Mutating a nanobody against a Bacteroidales ACT domain-containing protein

The surface this nanobody covered, on an ACT domain-containing protein from Bacteroidales, was made of short helical stretches and adjoining loops, with charged side chains scattered around a small hydrophobic patch. All structures and outcomes here were computed, and no affinity was measured.

Target sequence: MDKDILFPRSTDASSLMVACRPQDYSASVIARAVEDCGAHVINLNVLASHTSHGDVQVALRIDRRNPVPAARSLRRFGYEVVEIDAPEADDPYAEQARSRANELLRYLEI

Starting nanobody: EVQLVESGGGVVQPGGSLRLSCVASRIAFGIYLVAWYRQTPGNQRDWLATIRVYGPPIYADSVKGRFTVSRDNAKNTVYLQMNSLRPEDTALYYCRDLNHDYWGQGTLVTVSS

Numbering runs sequentially along each chain, without an antibody scheme. At the start, the binder's CDR2 lay against the target's Arg21, Gln23 and Arg76 to Gly78, while CDR3 met the target's Arg32, Asp36 and Phe77. Framework residues Trp47 and Asp61 reached the target's C-terminus. All mutations were in the binder, each set made on the running best.

Variant 1. Engagement of the target by L33H+R52L+Y54S was predicted to intensify. In CDR2, Arg52 had hydrogen-bonded to the backbone of target Gly78, whereas Leu52 packed against Gly78 and Asp24. Tyr54 had rested on target Arg21 and Gln23; the smaller Ser54 instead bonded to target Asp24 through both hydroxyl and backbone. His33 in CDR1, like the leucine before it, only grazed the target. The new bonds to Asp24 plausibly helped, though no mutation was isolated. All three were carried forward.

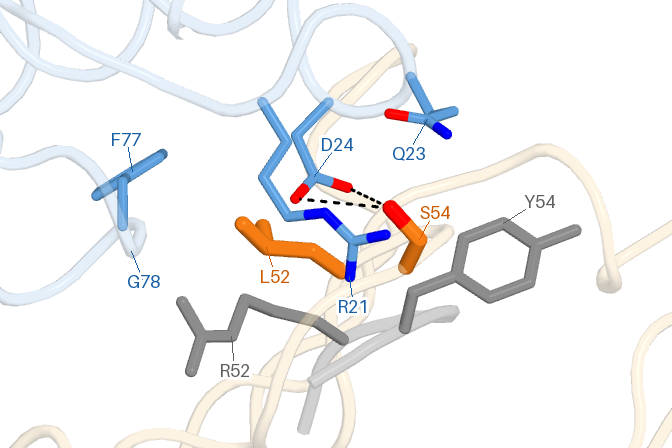
R52L+Y54S near target Arg21, Gln23, Asp24 and Gly78, with old side chains gray, new ones orange and target residues blue. The close-ups each come from a single predicted structure, whose polar contacts are dashed; the text goes by what most predictions agree on, which may be fewer bonds.

Variant 2. For L52M+L98F+D101A, the interface was predicted to bind far worse, and the model could not place the nanobody reliably. In CDR3, Leu98 had packed against target Phe77, and Asp101 had formed a salt bridge with target Arg32. Alanine cannot supply that charge, although the changed shapes at 52 and 98 may also have mattered.

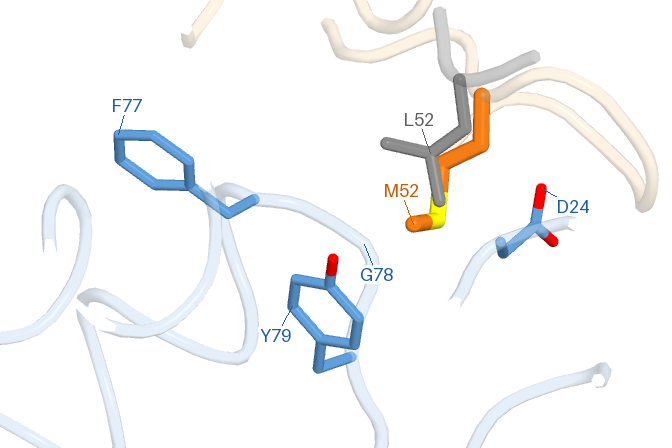
L52M beside target Asp24, Phe77, Gly78 and Tyr79.

Variant 3. With the running best as the baseline, S54G+D101E sharply lowered predicted affinity, leaving no dependable binding geometry. Glycine removed the hydroxyl that had bonded to target Asp24. Glutamate kept the charge facing target Arg32 but lengthened its reach, on paper the milder change.

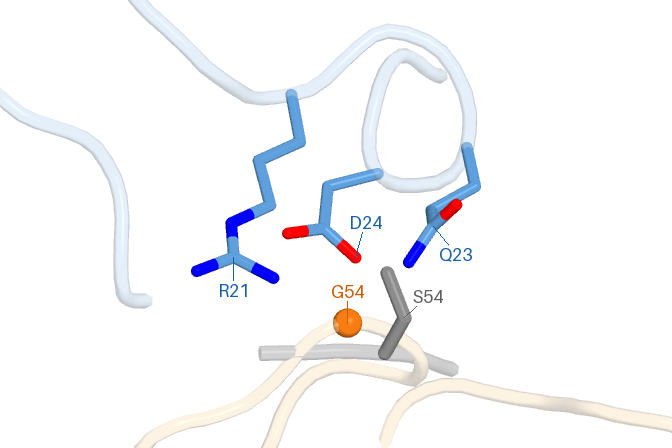
S54G beside target Arg21, Gln23 and Asp24.

Variant 4. As a result of S54K+L98F, predicted affinity decreased steeply, and the docking became uncertain. Lysine might have been expected to suit target Asp24, but a long, flexible amine is a poor copy of a short hydroxyl. Phe98 may also have crowded target Phe77.

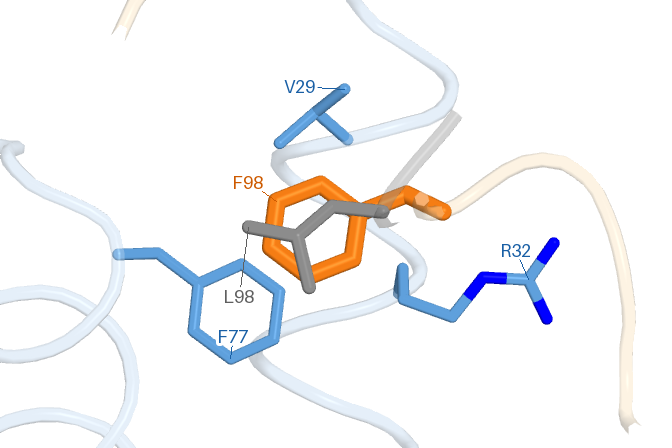
L98F, overlaid on the earlier design's pose, with target Val29, Arg32 and Phe77.

Variant 5. T50K+L52F, applied to this binder, yielded a far looser predicted binder with no settled orientation. Thr50 in CDR2 had bonded to the backbone of target Arg76 and packed against Phe77, while Leu52 lay over target Gly78. Both replacements were larger, suggesting too little room, and lysine also brought positive charge toward Arg76.

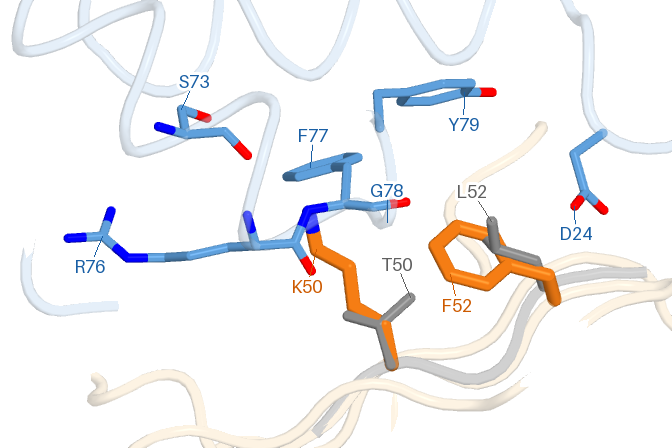
T50K+L52F, overlaid on the earlier design's pose, with target Asp24 and Arg76 to Tyr79.

Variant 6. Predicted engagement by V53I+L98D waned greatly, and no convincing complex emerged. Val53 in CDR2 had only skimmed target Gln23 and Asp24. The likelier culprit was Asp98, which put a carboxylate, costly to strip of water, where leucine had met the ring of target Phe77.

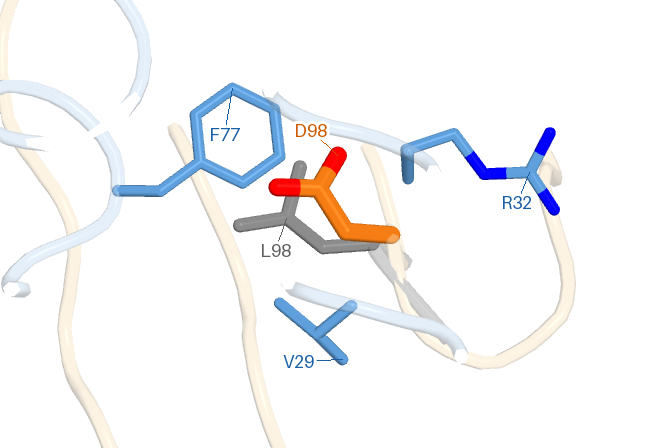
L98D, overlaid on the earlier design's pose, with target Val29, Arg32 and Phe77.

Variant 7. For G30K+I58T, the interface was predicted to bind better. Position 30 in CDR1 made no lasting contact before or after. In CDR2, Ile58 had packed against target Gly78, whereas Thr58 only brushed it and Arg75. Elsewhere, binder His33 gained a hydrogen bond to the backbone of target Asp24. The mutated residues' own contacts did not explain the gain, so it may have been indirect. Both mutations were kept.

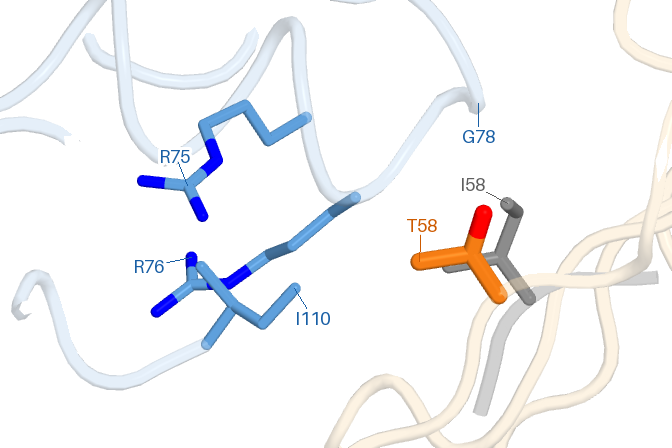
I58T beside target Arg75, Arg76, Gly78 and Ile110.

Variant 8. Against the new running best, S54E+R96A+D101R lowered predicted affinity drastically, with no reliable placement. Arg96 in CDR3 had formed a salt bridge with target Asp36, despite sitting near the like-charged target Arg32, and alanine removed it. Glu54 put an acid where serine had met target Asp24, and Arg101 put a base where aspartate had met Arg32. Any of these could have been enough.

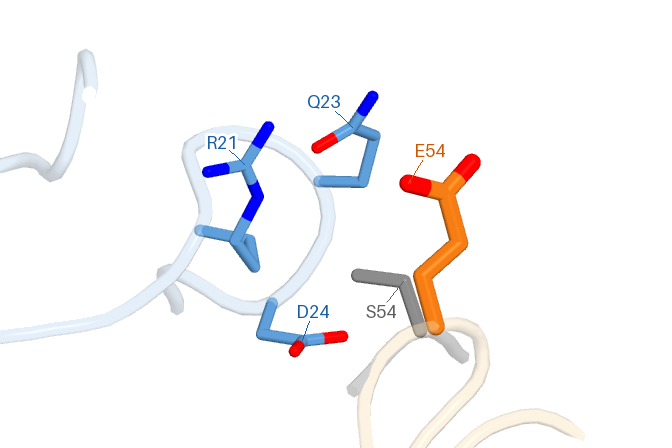
S54E, overlaid on the earlier design's pose, with target Arg21, Gln23 and Asp24.

Variant 9. As a result of T50N+L98A, predicted affinity decreased, though the complex remained defined. Asn50 bonded to the backbone of target Phe77, where threonine had used Arg76. Binder Trp47 lost its bond to the Arg76 backbone, and binder Thr58 gained one. Ala98 still touched target Phe77 and Val29 and kept the backbone bond to Arg32. The rearranged bonding or alanine's smaller hydrophobic surface may have accounted for the loss.

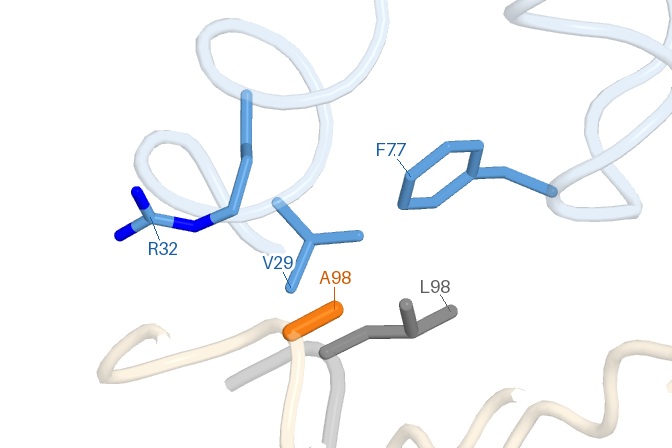
L98A beside target Val29, Arg32 and Phe77.

Variant 10. T50W+V53I yielded a much looser predicted binder that the model could not dock with confidence. Val53 had been bonding to target Asp24 through its backbone, which isoleucine could in principle also do. I would sooner suspect tryptophan, which replaced the compact Thr50 against target Arg76 and Phe77 with a bulky ring.

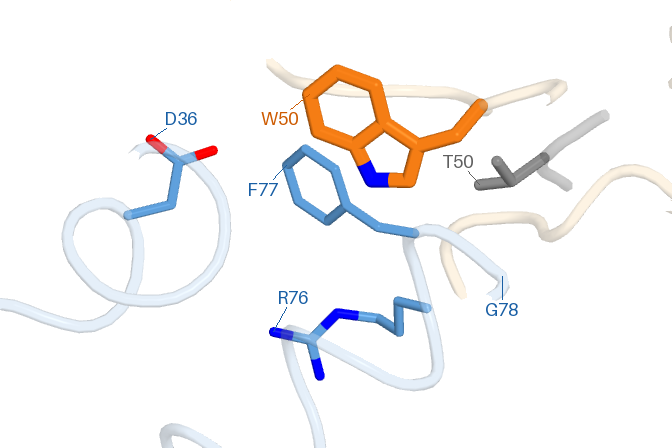
T50W with target Asp36, Arg76, Phe77 and Gly78.

Variant 11. Predicted engagement by L98Q+N99K+D101E waned. Gln98 packed against target Val29 and Phe77 but lacked leucine's backbone bond to Arg32. Lys99 touched Val29 as asparagine had, and Glu101 kept the salt bridge to Arg32 while losing the packing. Farther away, binder His33 traded the backbone of target Asp24 for its side chain and left Val29, and binder Ser54 lost its side-chain bond to Asp24. Glutamate at 101 was thus compatible with a defined complex, but these CDR3 changes seemed to unsettle the other loops.

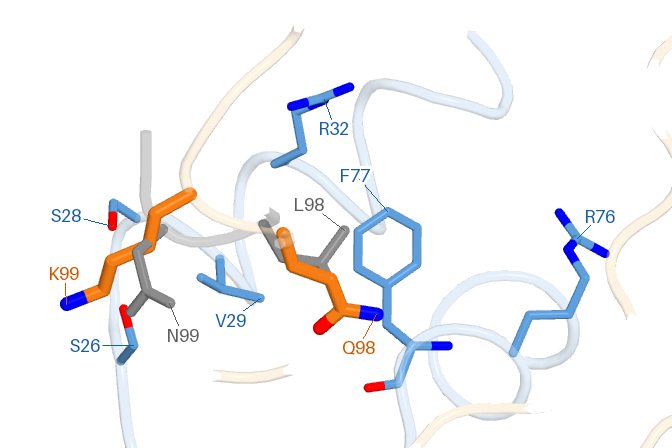
L98Q+N99K with target Ser28, Val29, Arg32 and Phe77.

Variant 12. For S54V+L98G, the interface was predicted to bind far worse, with no trustworthy arrangement. Valine offered target Asp24 methyl groups in place of a hydroxyl. Glycine removed the side chain that had met target Phe77 and probably loosened CDR3.

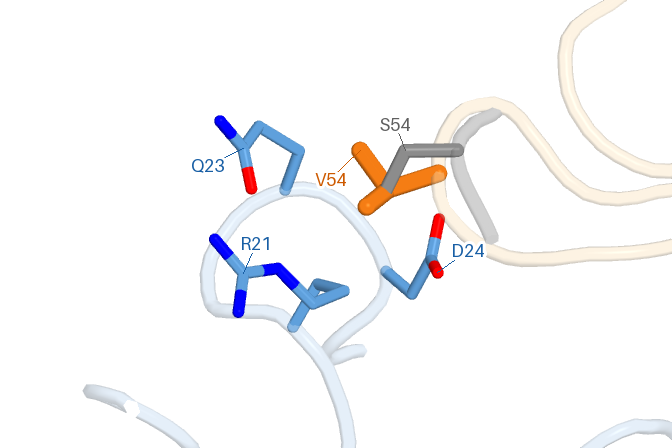
S54V, overlaid on the earlier design's pose, with target Arg21, Gln23 and Asp24.

Variant 13. Relative to the running best, V53G+S54A+D101G greatly lowered predicted affinity, and the binding mode was unresolved. Ala54 was small but had no hydroxyl for target Asp24, and Gly101 had no charge for target Arg32. Gly53 may also have freed the backbone that had bonded to Asp24.

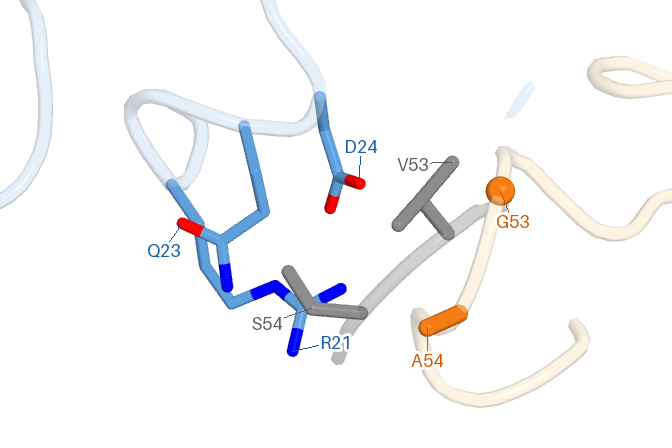
V53G+S54A beside target Arg21, Gln23 and Asp24.

Variant 14. With L52V+S54I+D101E, predicted affinity decreased heavily, and no firm placement was found. Valine shortened the side chain that had packed against target Asp24, Gly78 and Tyr79, and isoleucine put a greasy group beside the Asp24 carboxylate. Since Glu101 had still paired with target Arg32 in variant 11, suspicion fell more on CDR2.

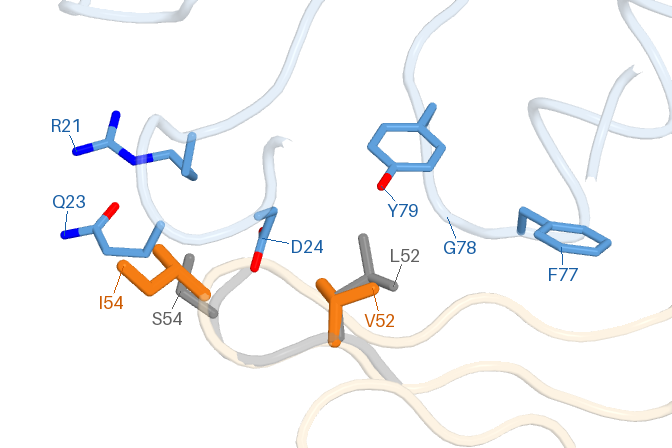
L52V+S54I, overlaid on the earlier design's pose, with target Gln23, Asp24, Gly78 and Tyr79.

Variant 15. S54L+H100L yielded a far looser predicted binder, again without a credible complex. His100 in CDR3 had made only glancing contact with target Arg32. Leu54, unable to replace the hydroxyl's bond to target Asp24, was the more plausible cause.

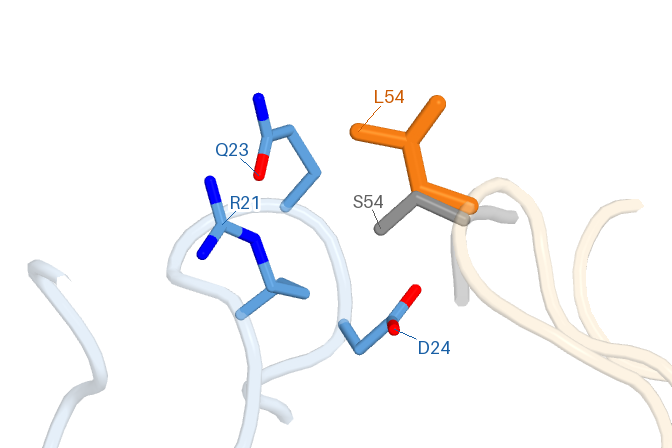
S54L, overlaid on the earlier design's pose, with target Arg21, Gln23 and Asp24.

Variant 16. Predicted engagement by T58L+D101I waned severely, and the nanobody's position became uncertain. Thr58 had only lightly touched target Arg75 and Gly78, and earlier designs had docked with isoleucine there. That pointed toward losing the salt bridge from Asp101 to target Arg32, this time with Ser54 intact.

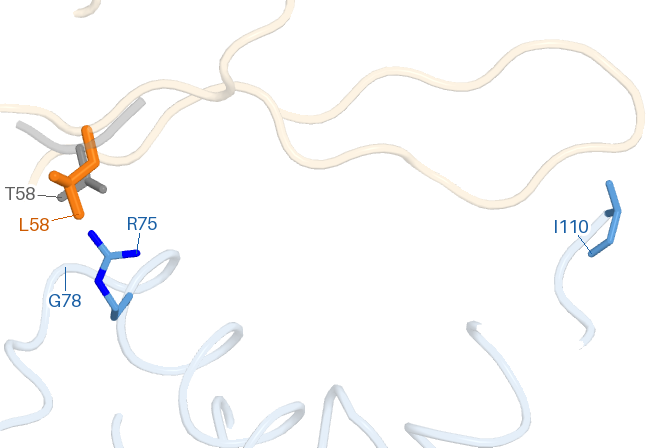
T58L beside target Arg75, Gly78 and Ile110.

Variant 17. For L52T+V53A+Y59K, the interface was predicted to bind about the same. Thr52 stayed against target Gly78 and hydrogen-bonded to Asp24, perhaps offsetting leucine's lost packing against Asp24 and Tyr79. Ala53 preserved the backbone bond to Asp24, and Lys59 in CDR2 grazed target Ile110 as tyrosine had. These positions evidently had some latitude, but the running best was unchanged.

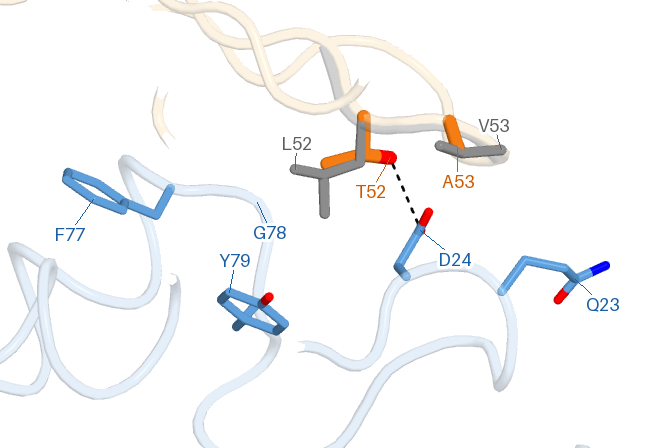
L52T+V53A with target Gln23, Asp24, Gly78 and Tyr79.

Variant 18. With the running best as the baseline, P56S+H100G raised predicted affinity. Position 56 in CDR2 had no persistent contact either way, and Gly100 skimmed target Arg32 as histidine had. The differences lay elsewhere: binder Tyr32 in CDR1 bonded to the backbone of target Tyr25 and packed against Ser26 and Val29, while binder Val53 lost its backbone bond to target Asp24. Added flexibility may have let the loops resettle. Both mutations were carried forward.

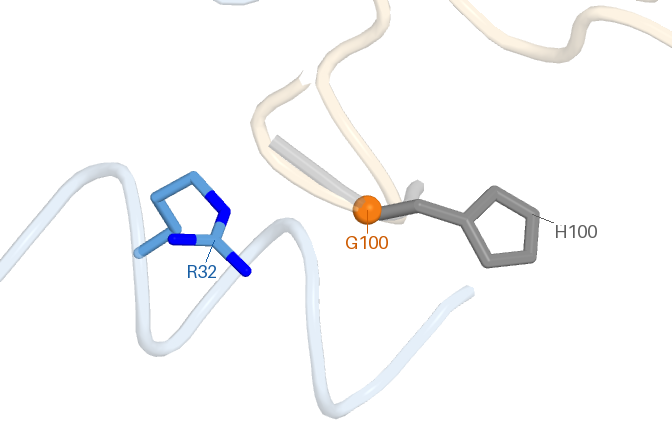
H100G beside target Arg32.

Variant 19. As a result of T58I+G100L, predicted affinity decreased. Ile58 packed against target Ile110, where threonine had only brushed Arg75, Gly78 and Ile110, and Leu100 remained at the fringe of target Arg32. These contacts did not explain the loss, though leucine may have restricted a backbone shape that glycine allowed.

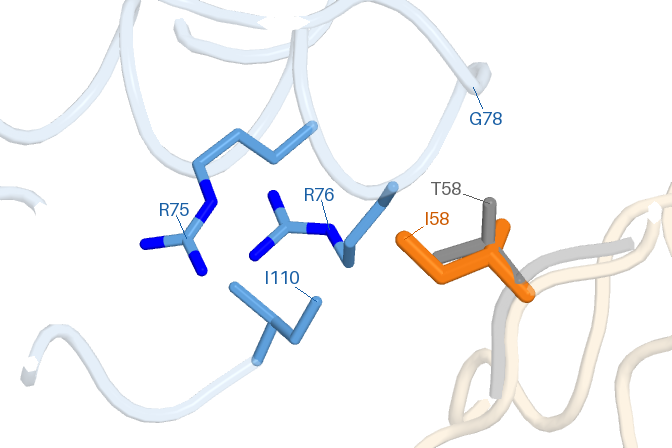
T58I beside target Arg75, Arg76, Gly78 and Ile110.

The overall best was variant 18, carrying G30K+L33H+R52L+Y54S+P56S+I58T+H100G. It was predicted to bind far better than the starting nanobody, with a confidently modelled interface.

Final sequence: EVQLVESGGGVVQPGGSLRLSCVASRIAFKIYHVAWYRQTPGNQRDWLATILVSGSPTYADSVKGRFTVSRDNAKNTVYLQMNSLRPEDTALYYCRDLNGDYWGQGTLVTVSS

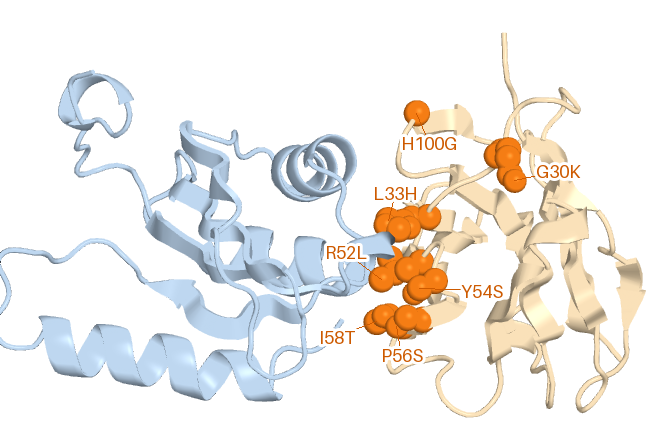
The final complex, with the target pale blue, the binder pale orange and side chains that differ from the start as orange spheres.

The predictions favored a binder that gripped target Asp24 and Arg32 while covering the hydrophobic patch at Val29 and Phe77. Asp24 was best met by a small hydroxyl at binder position 54, supported by His33, which also bonded to target Tyr79. Every replacement of Ser54 did far worse, though always alongside other mutations. Binder Asp101 supplied a short acid for target Arg32, Arg96 a base for target Asp36, and the backbone at 98 and 99 further bonds to Arg32. The patch suited a medium aliphatic side chain at 98 and the ring of binder Tyr32. Along target Arg76 to Gly78, the models favored the native Trp47, a compact threonine at 50, and leucine or threonine at 52.

The predictions argued against bulk at 50, an aromatic, acid or glycine at 98, loss of the hydroxyl at 54, and loss or reversal of the charge at 101. They favored Lys30 with Thr58 and Ser56 with Gly100 as pairs, apparently acting indirectly, so positions that scarcely touched this target were still worth varying.